Researcher: The target is an anticodon-binding domain-containing protein, possibly just one domain of it. The site is a largely helical, hydrophobic surface, and the binder is a 67-residue minibinder that meets it with two helices.

Target sequence: MIHRAVLGSLERFFGVLIEHYAGDFPLWLSPVQAHVLPVTDTQLDYCKEVTSKLKANGIRGELCQGERLPKLIRNSEMQKIPLMAVVGAKEVETGTVTVRSRFGGDLGTMPIDDFVSTIKSAIESKASI

Starting binder: HSHLTIASARRYISQIQGDLPFLRRELREAERRGASEAEREYIRSLIEMGEILLEFFQYKLGILLNQ

Modelled complex:
């Protein structure tokens, strides 16, 4: 049972963070750092693996589903999510993700482990990629 | 938003550092009693919020100490 004083102080402090960045968070402070986006529902199992790999490495990743890909992309852009990992049939077959960055644009297709390493390095150095 | 001092940054860090163990205990207790996924996820979101805030205020404190 959460104490009211704890909840109240966390909300106030989060307000300070939001005000400081005007909702445009750097990668290392973003509440959601990466969205994982399937091209079709047949990629969902692999997307769950990608999302789990991100979380296991301390990266705040979120699987997005239930919409067609163009709408998933538009929703991620509207939320100012730093990174999108787009996953189609080719990515599943090759163990890769195709990455878009809000900061660096199209980062291309890369293995999952390279994606994780790149993000961890950027978080550690407080960089935007 | 106006101004963060060394003293207030330290106070906020201390408060968050005290809150996080409490929230982690609340999550363990919720898991033990078989609480709903919604309740467990809510507690996880509060822990995550606290962790992000701690990173932010520690970063700001470091800047203030280097002035």
């Amino acid at each position: 049972m959460i104490h009211r004083a704890v909840l109240g102080s966390l909300e106030r402090f989060f307000g300070v963070l939001i005000e400081h960045y005007a909702g445009d968070f750097p990668l290392w402070l973003s509440p959601v750092q990466a969205h994982v986006l399937p091209v079709t529902d047949t990629q969902l199992d692999y997307c769950k693996e990608v999302t789990s790999k991100l979380k296991a490495n301390g990266i705040r990743g979120e699987l997005c589903q239930g919409e067609r890909l163009p709408k998933l992309i538009r929703n991620s852009e509207m939320q100012k999510i730093p990174l999108m990992a787009v996953v189609g049939a080719k990515e599943v077959e090759t163990g890769t993700v195709t990455v878009r960055s809000r900061f660096g644009g199209d980062l291309g297709t890369m293995p999952i482990d390279d994606f994780v390493s790149t993000i961890k390095s950027a978080i550690e150095s407080k960089a935007s990629i | 938003h106006s101004h963060l001092t060394i003293a207030s940054a330290r106070r906020y860090i201390s408060q968050i550092q005290g809150d996080l163990p409490f929230l982690r205990r609340e999550l363990r207790e919720a898991e033990r009693r078989g609480a709903s996924e919604a309740e467990r996820e809510y507690i996880r979101s509060l822990i995550e919020m606290g962790e992000i805030l701690l990173e932010f205020f520690q970063y700001k404190l470091g800047i203030l100490l280097n002035q």

How should I read the outcomes?

Modeller: Every structure and change in binding here is a computed prediction, with no laboratory measurement behind it. Each swap changes the binder and is judged against the current lead, initially the starting design.

Researcher: Binder E48, on helix 2, rests against target R60. What does E48->Q do?

Modeller: Predicted binding is about the same, so the swap is dropped. Glutamine still meets R60, suggesting that the negative charge adds little.

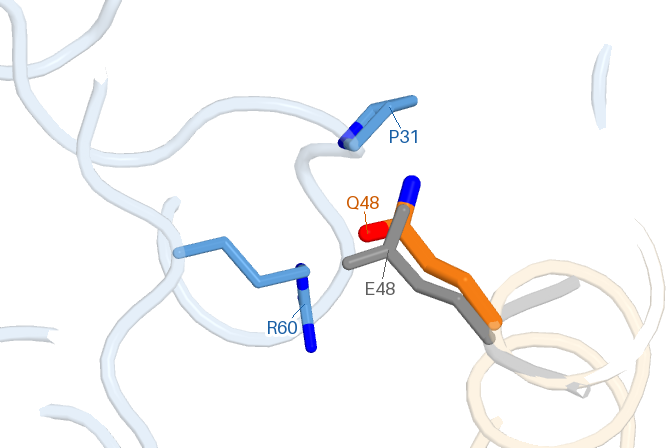
E48->Q near target P31 and R60, with the old side chain gray, the new one orange and target residues blue. These views use one predicted model apiece and draw its polar contacts as dashes; the description keeps to bonds found in a majority of the models.

Researcher: L53, on the same helix, sits against target L10, F13, F14 and L17. What about L53->D?

Modeller: It is computed to be very unfavorable. No reliable pose emerges, probably because burying a charge among hydrophobic side chains is costly.

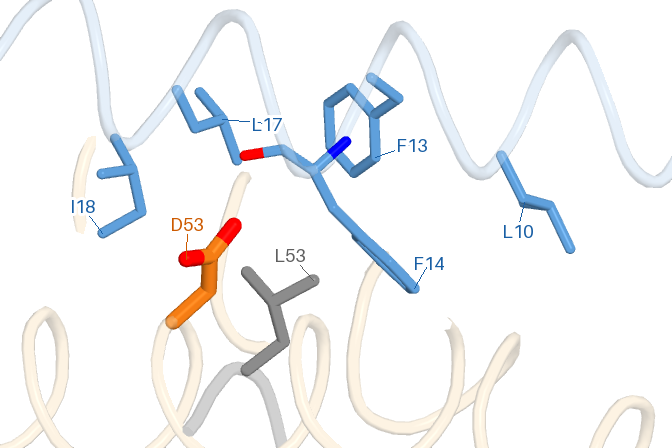
L53->D with target L10, F13, F14, L17 and I18.

Researcher: And E55->D, where helix 2 grazes target W28 and L29?

Modeller: The swap is computed to be neutral. Aspartate's contact is just as faint, so length seems unimportant here.

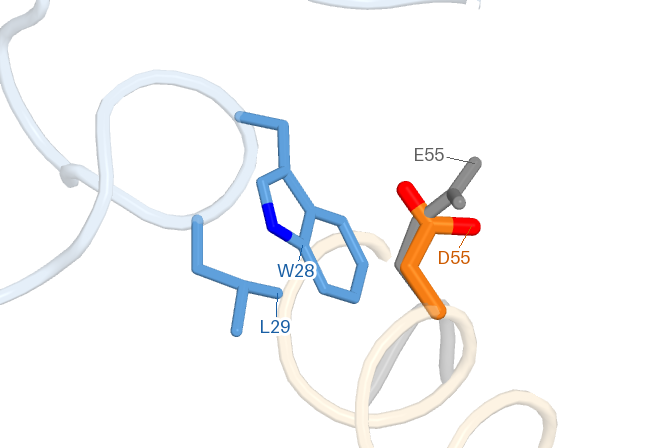
E55->D beside target W28 and L29.

Researcher: On helix 1, Q15 leans on target F13. How does Q15->W fare?

Modeller: Predicted binding is far weaker. The design has no dependable pose to inspect, but the bulky indole may not fit.

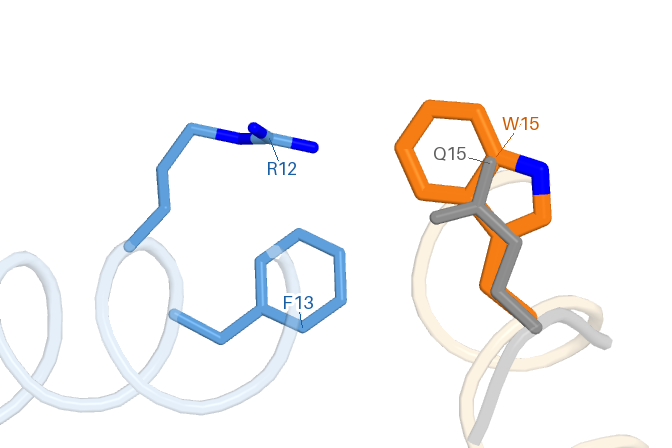
Q15->W with target R12 and F13.

Researcher: And Q15->L, at that same contact with target F13?

Modeller: That is computed to be unfavorable. Leucine keeps the contact, so the reason is unclear, though both swaps hint that this position prefers a polar side chain.

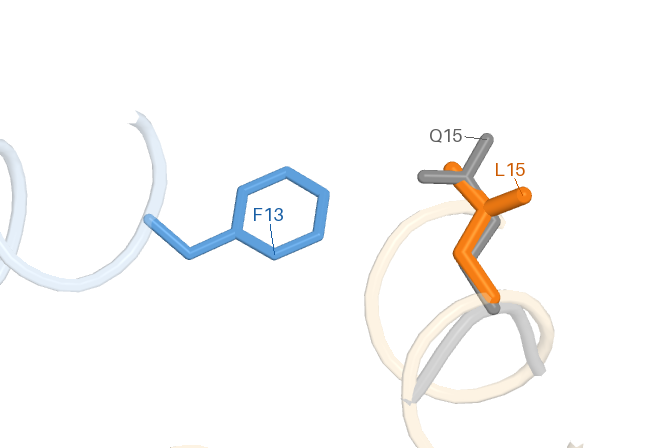
Q15->L beside target F13.

Researcher: I52, on helix 2, touches target L29, P31 and R60. What happens with I52->V?

Modeller: The design has much weaker predicted binding. Valine, one carbon smaller, reaches only L29, so isoleucine's extra length probably fills this spot.

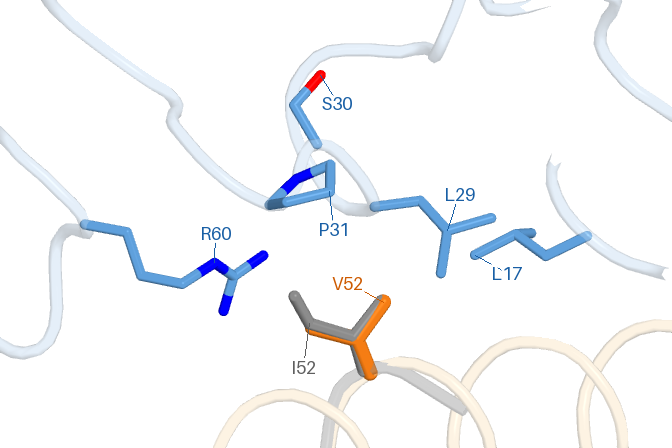
I52->V with target L17, L29, S30, P31 and R60.

Researcher: What about H1->K, where the binder's N-terminal loop brushes target E19?

Modeller: Predicted binding hardly changes. Lysine also only skims E19, apparently gaining little from the opposite charge.

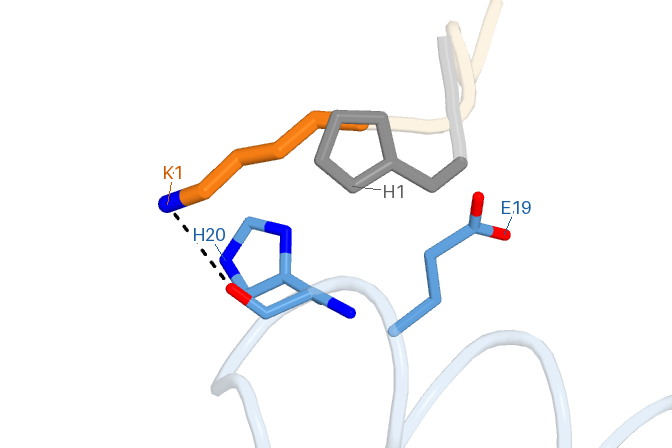
H1->K near target E19 and H20, with the old binder overlaid on the new pose.

Researcher: L46, on helix 2, contacts target I2 and L7. What does L46->Y do?

Modeller: Predicted binding is stronger, and this design becomes the current lead. Tyrosine lies against target L7, L10 and E11 and hydrogen-bonds to E11, while binder Q15 gains a hydrogen bond to target S9. A ring with a polar tip plausibly suits this border between hydrophobic and charged surface.

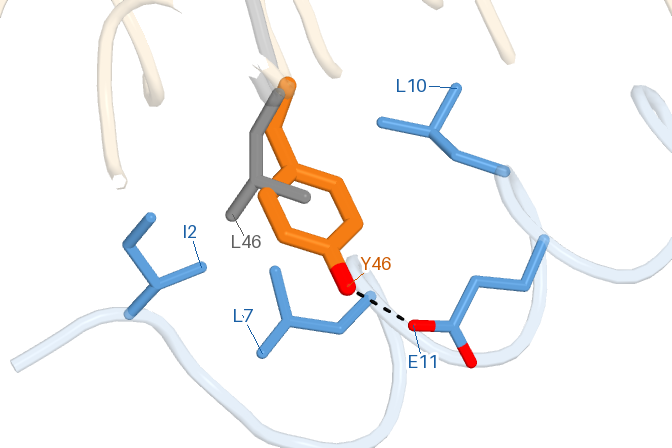
L46->Y with target I2, L7, L10 and E11.

Researcher: Suppose that tyrosine, against target L7, L10 and E11, is replaced through Y46->R?

Modeller: The swap is computed to be unfavorable, so tyrosine stays. Arginine touches L7 and L10, hydrogen-bonds to the L7 backbone and forms a salt bridge with E11. However, binder L23 loses target I2 and V6, and binder I43 loses I2. The lost packing may outweigh the polar gains.

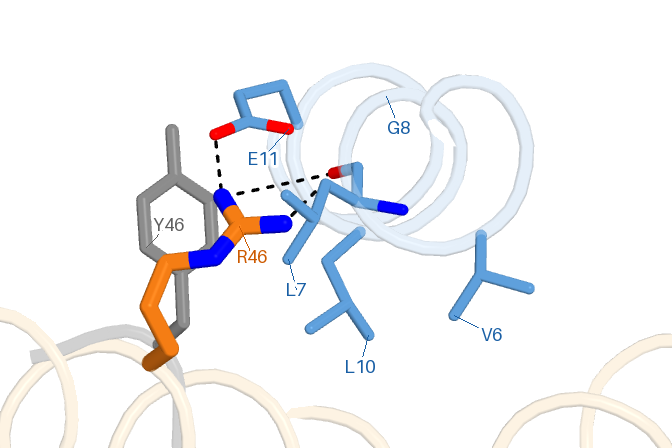
Y46->R with target V6, L7, G8, L10 and E11.

Researcher: D19, on helix 1, rests on target V6. What follows from D19->N?

Modeller: Predicted binding is far stronger, making this the current lead. The pose shifts: asparagine meets target L10, and binder S2 settles against target H20 and Y21, hydrogen-bonding to the H20 backbone. Binder Q15 loses its bond to target S9, and binder L23 leaves target I2 and V6. A neutral amide is probably easier to place beside hydrophobic surface than a carboxylate, letting the binder reseat.

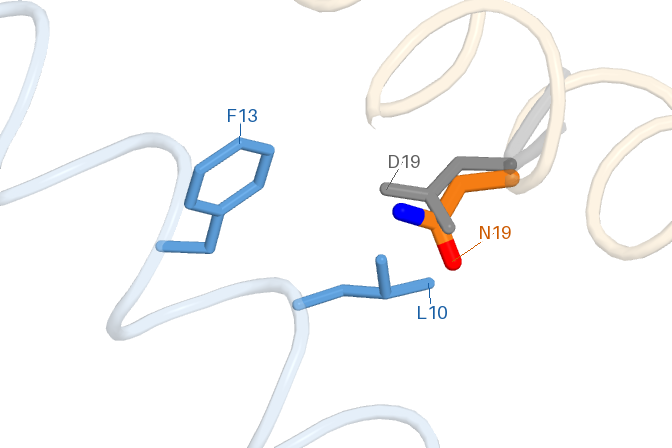
D19->N near target L10 and F13, with the old binder overlaid on the new pose.

Researcher: In this pose, the binder's H1 hydrogen-bonds to target D24. What about H1->N?

Modeller: Predicted binding holds about level, and histidine stays. Asparagine scarcely reaches D24, so that terminal bond seems dispensable.

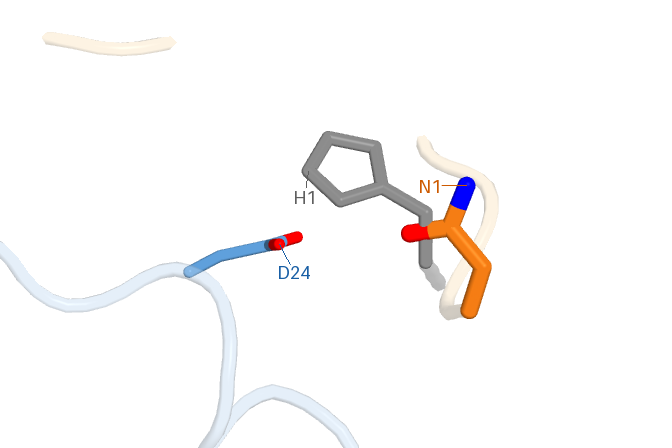
H1->N beside target D24.

Researcher: Binder L53 now sits among target F14, L17, I18 and F25. How does L53->F fare?

Modeller: It is computed to be strongly unfavorable. Phenylalanine keeps those neighbors and adds target P31, but binder S2 no longer rests against target H20. The ring may wedge the surfaces apart.

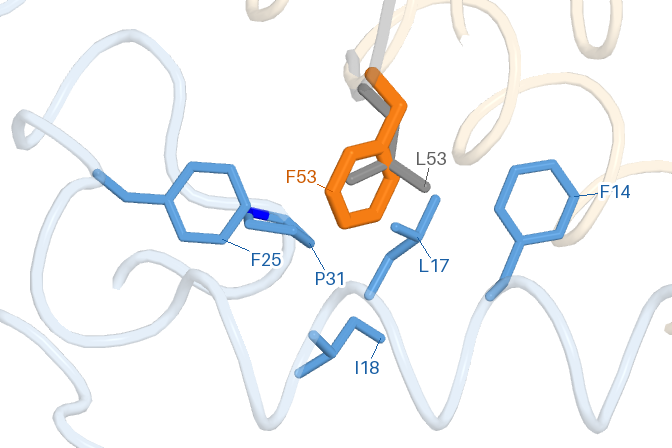
L53->F with target F14, L17, I18, F25 and P31.

Researcher: And L53->W, in the same pocket?

Modeller: Predicted binding is again far weaker. Tryptophan adds target Y21, and binder Y46 picks up target L10, but binder S2, H3 and Y42 lose hydrogen bonds to target H20, Y21 and E11, respectively. Taken with aspartate and phenylalanine, this suggests the position needs both leucine's hydrophobicity and its size.

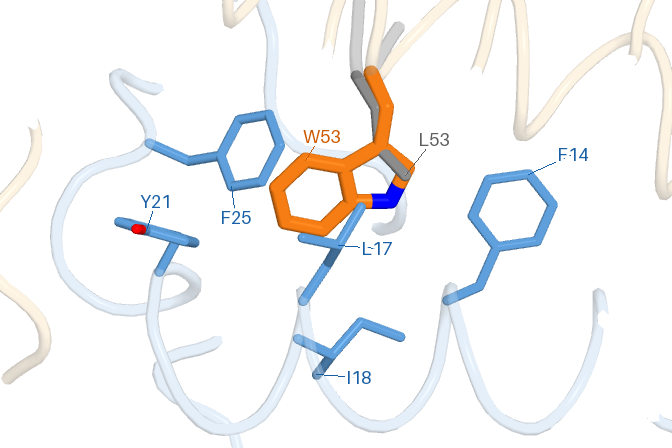
L53->W with target F14, L17, I18, Y21 and F25.

Researcher: G50, on helix 2, lies just within reach of target F14. What does G50->I do?

Modeller: This design has weaker predicted binding. Isoleucine and binder I16 gain contact with F14, and binder Y46 gains hydrogen bonds to the target backbone. Yet binder M49 and L53 lose F14, and binder Y42 loses target L7. The added side chain seems to displace its neighbors.

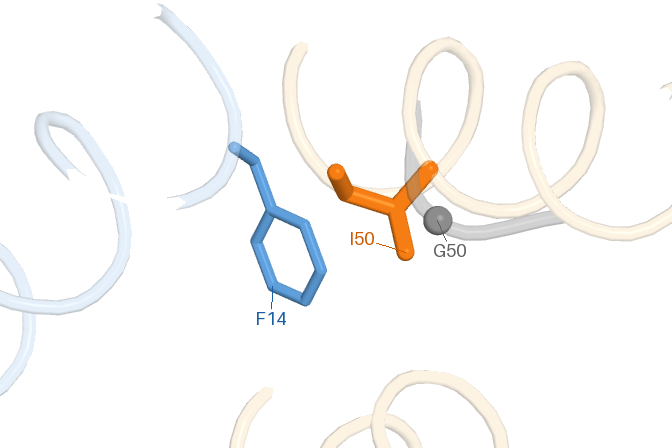
G50->I beside target F14.

Researcher: Binder I52 still touches target L29, P31 and R60. What about I52->W?

Modeller: That is computed to be highly unfavorable. Tryptophan contacts target F25, L29 and P31 and bonds to the L29 backbone, but binder L53 loses F25 and binder Y46 loses target F14. Since valine also fares badly, a close fit probably matters.

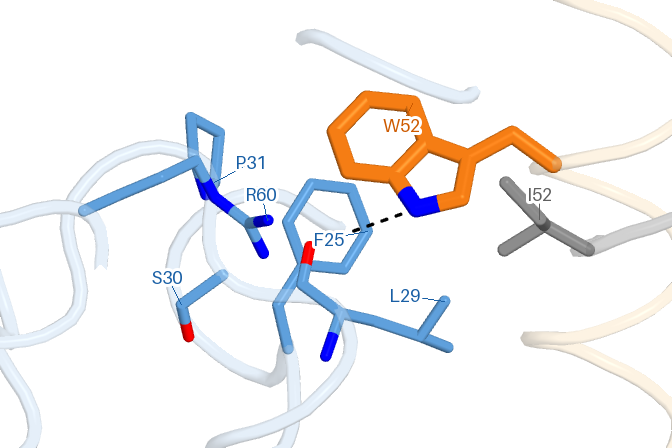
I52->W with target F25, L29, S30, P31 and R60.

Researcher: Binder E48 now only brushes target R60. What happens with E48->W?

Modeller: Predicted binding is much weaker. Tryptophan lands on target P31 and the pose shifts, returning binder N19 and L23 to target V6 and pulling binder S2 off target H20 and Y21. The bulk appears to undo the seating that came with D19->N.

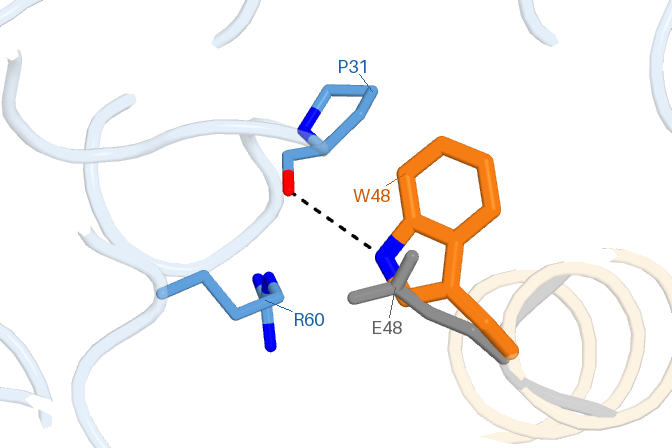
E48->W near target P31 and R60, with the old binder overlaid on the new pose.

Researcher: And R33->M, where helix 1 grazes target M1 and I2?

Modeller: It is computed to be neutral, so arginine stays. Methionine makes no lasting target contact, suggesting a peripheral position.

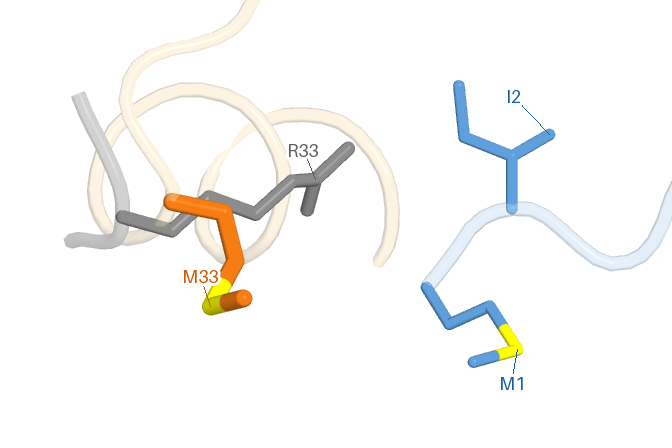
R33->M with target M1 and I2.

Researcher: E26, also on helix 1, lies against target I2. What does E26->T do?

Modeller: The swap is computed to be favorable and joins the current lead. Threonine has no consistent target contact, so contacts don't explain the gain. Removing a charge near hydrophobic I2 may help.

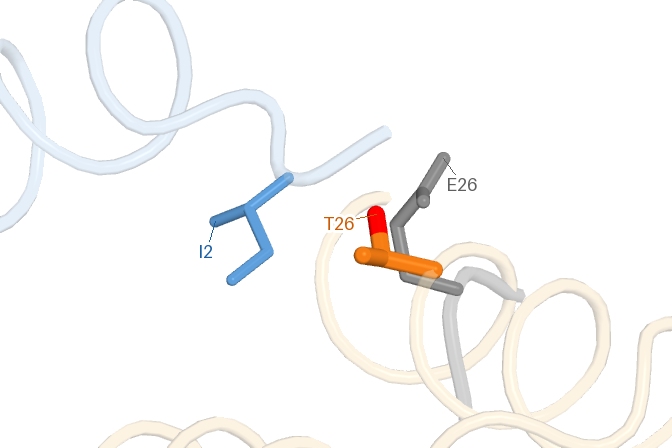
E26->T beside target I2.

Researcher: Which design comes out best overall?

Modeller: The one carrying L46->Y, D19->N and E26->T. Its predicted binding is far stronger than the starting design's, and its interface is modelled with confidence.

Final binder: HSHLTIASARRYISQIQGNLPFLRRTLREAERRGASEAEREYIRSYIEMGEILLEFFQYKLGILLNQ

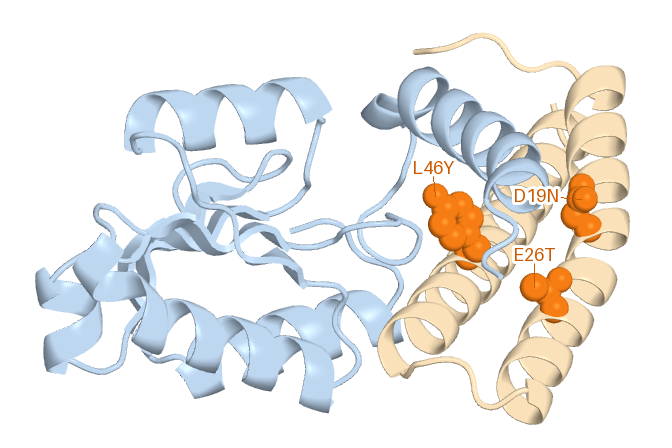
The final complex, with the target pale blue, the binder pale orange and side chains that differ from the start as orange spheres.

Researcher: So what does this target want from a binder?

Modeller: The predictions favor a closely fitted hydrophobic center: binder L53 against target F14, L17, I18 and F25, and binder I52 against target L29, P31 and R60. The binder's Y12, M49, F56, F57 and Y59 extend that surface, though no swap tests them.

Around this center, they favor tyrosine at binder position 46 near target E11, neutral asparagine at 19, threonine over glutamate at 26, polar glutamine at 15 and glycine at 50 to leave room. Positions 1, 33 and 55 tolerate the swaps tried, and 48 accepts glutamine.

They disfavor a charge at 53, shortening at 52, arginine at 46, hydrophobic replacements at 15 and large rings at 48, 52 or 53. Extra contacts at one residue can come at the cost of the fit elsewhere, so each swap is best judged across the whole modelled interface.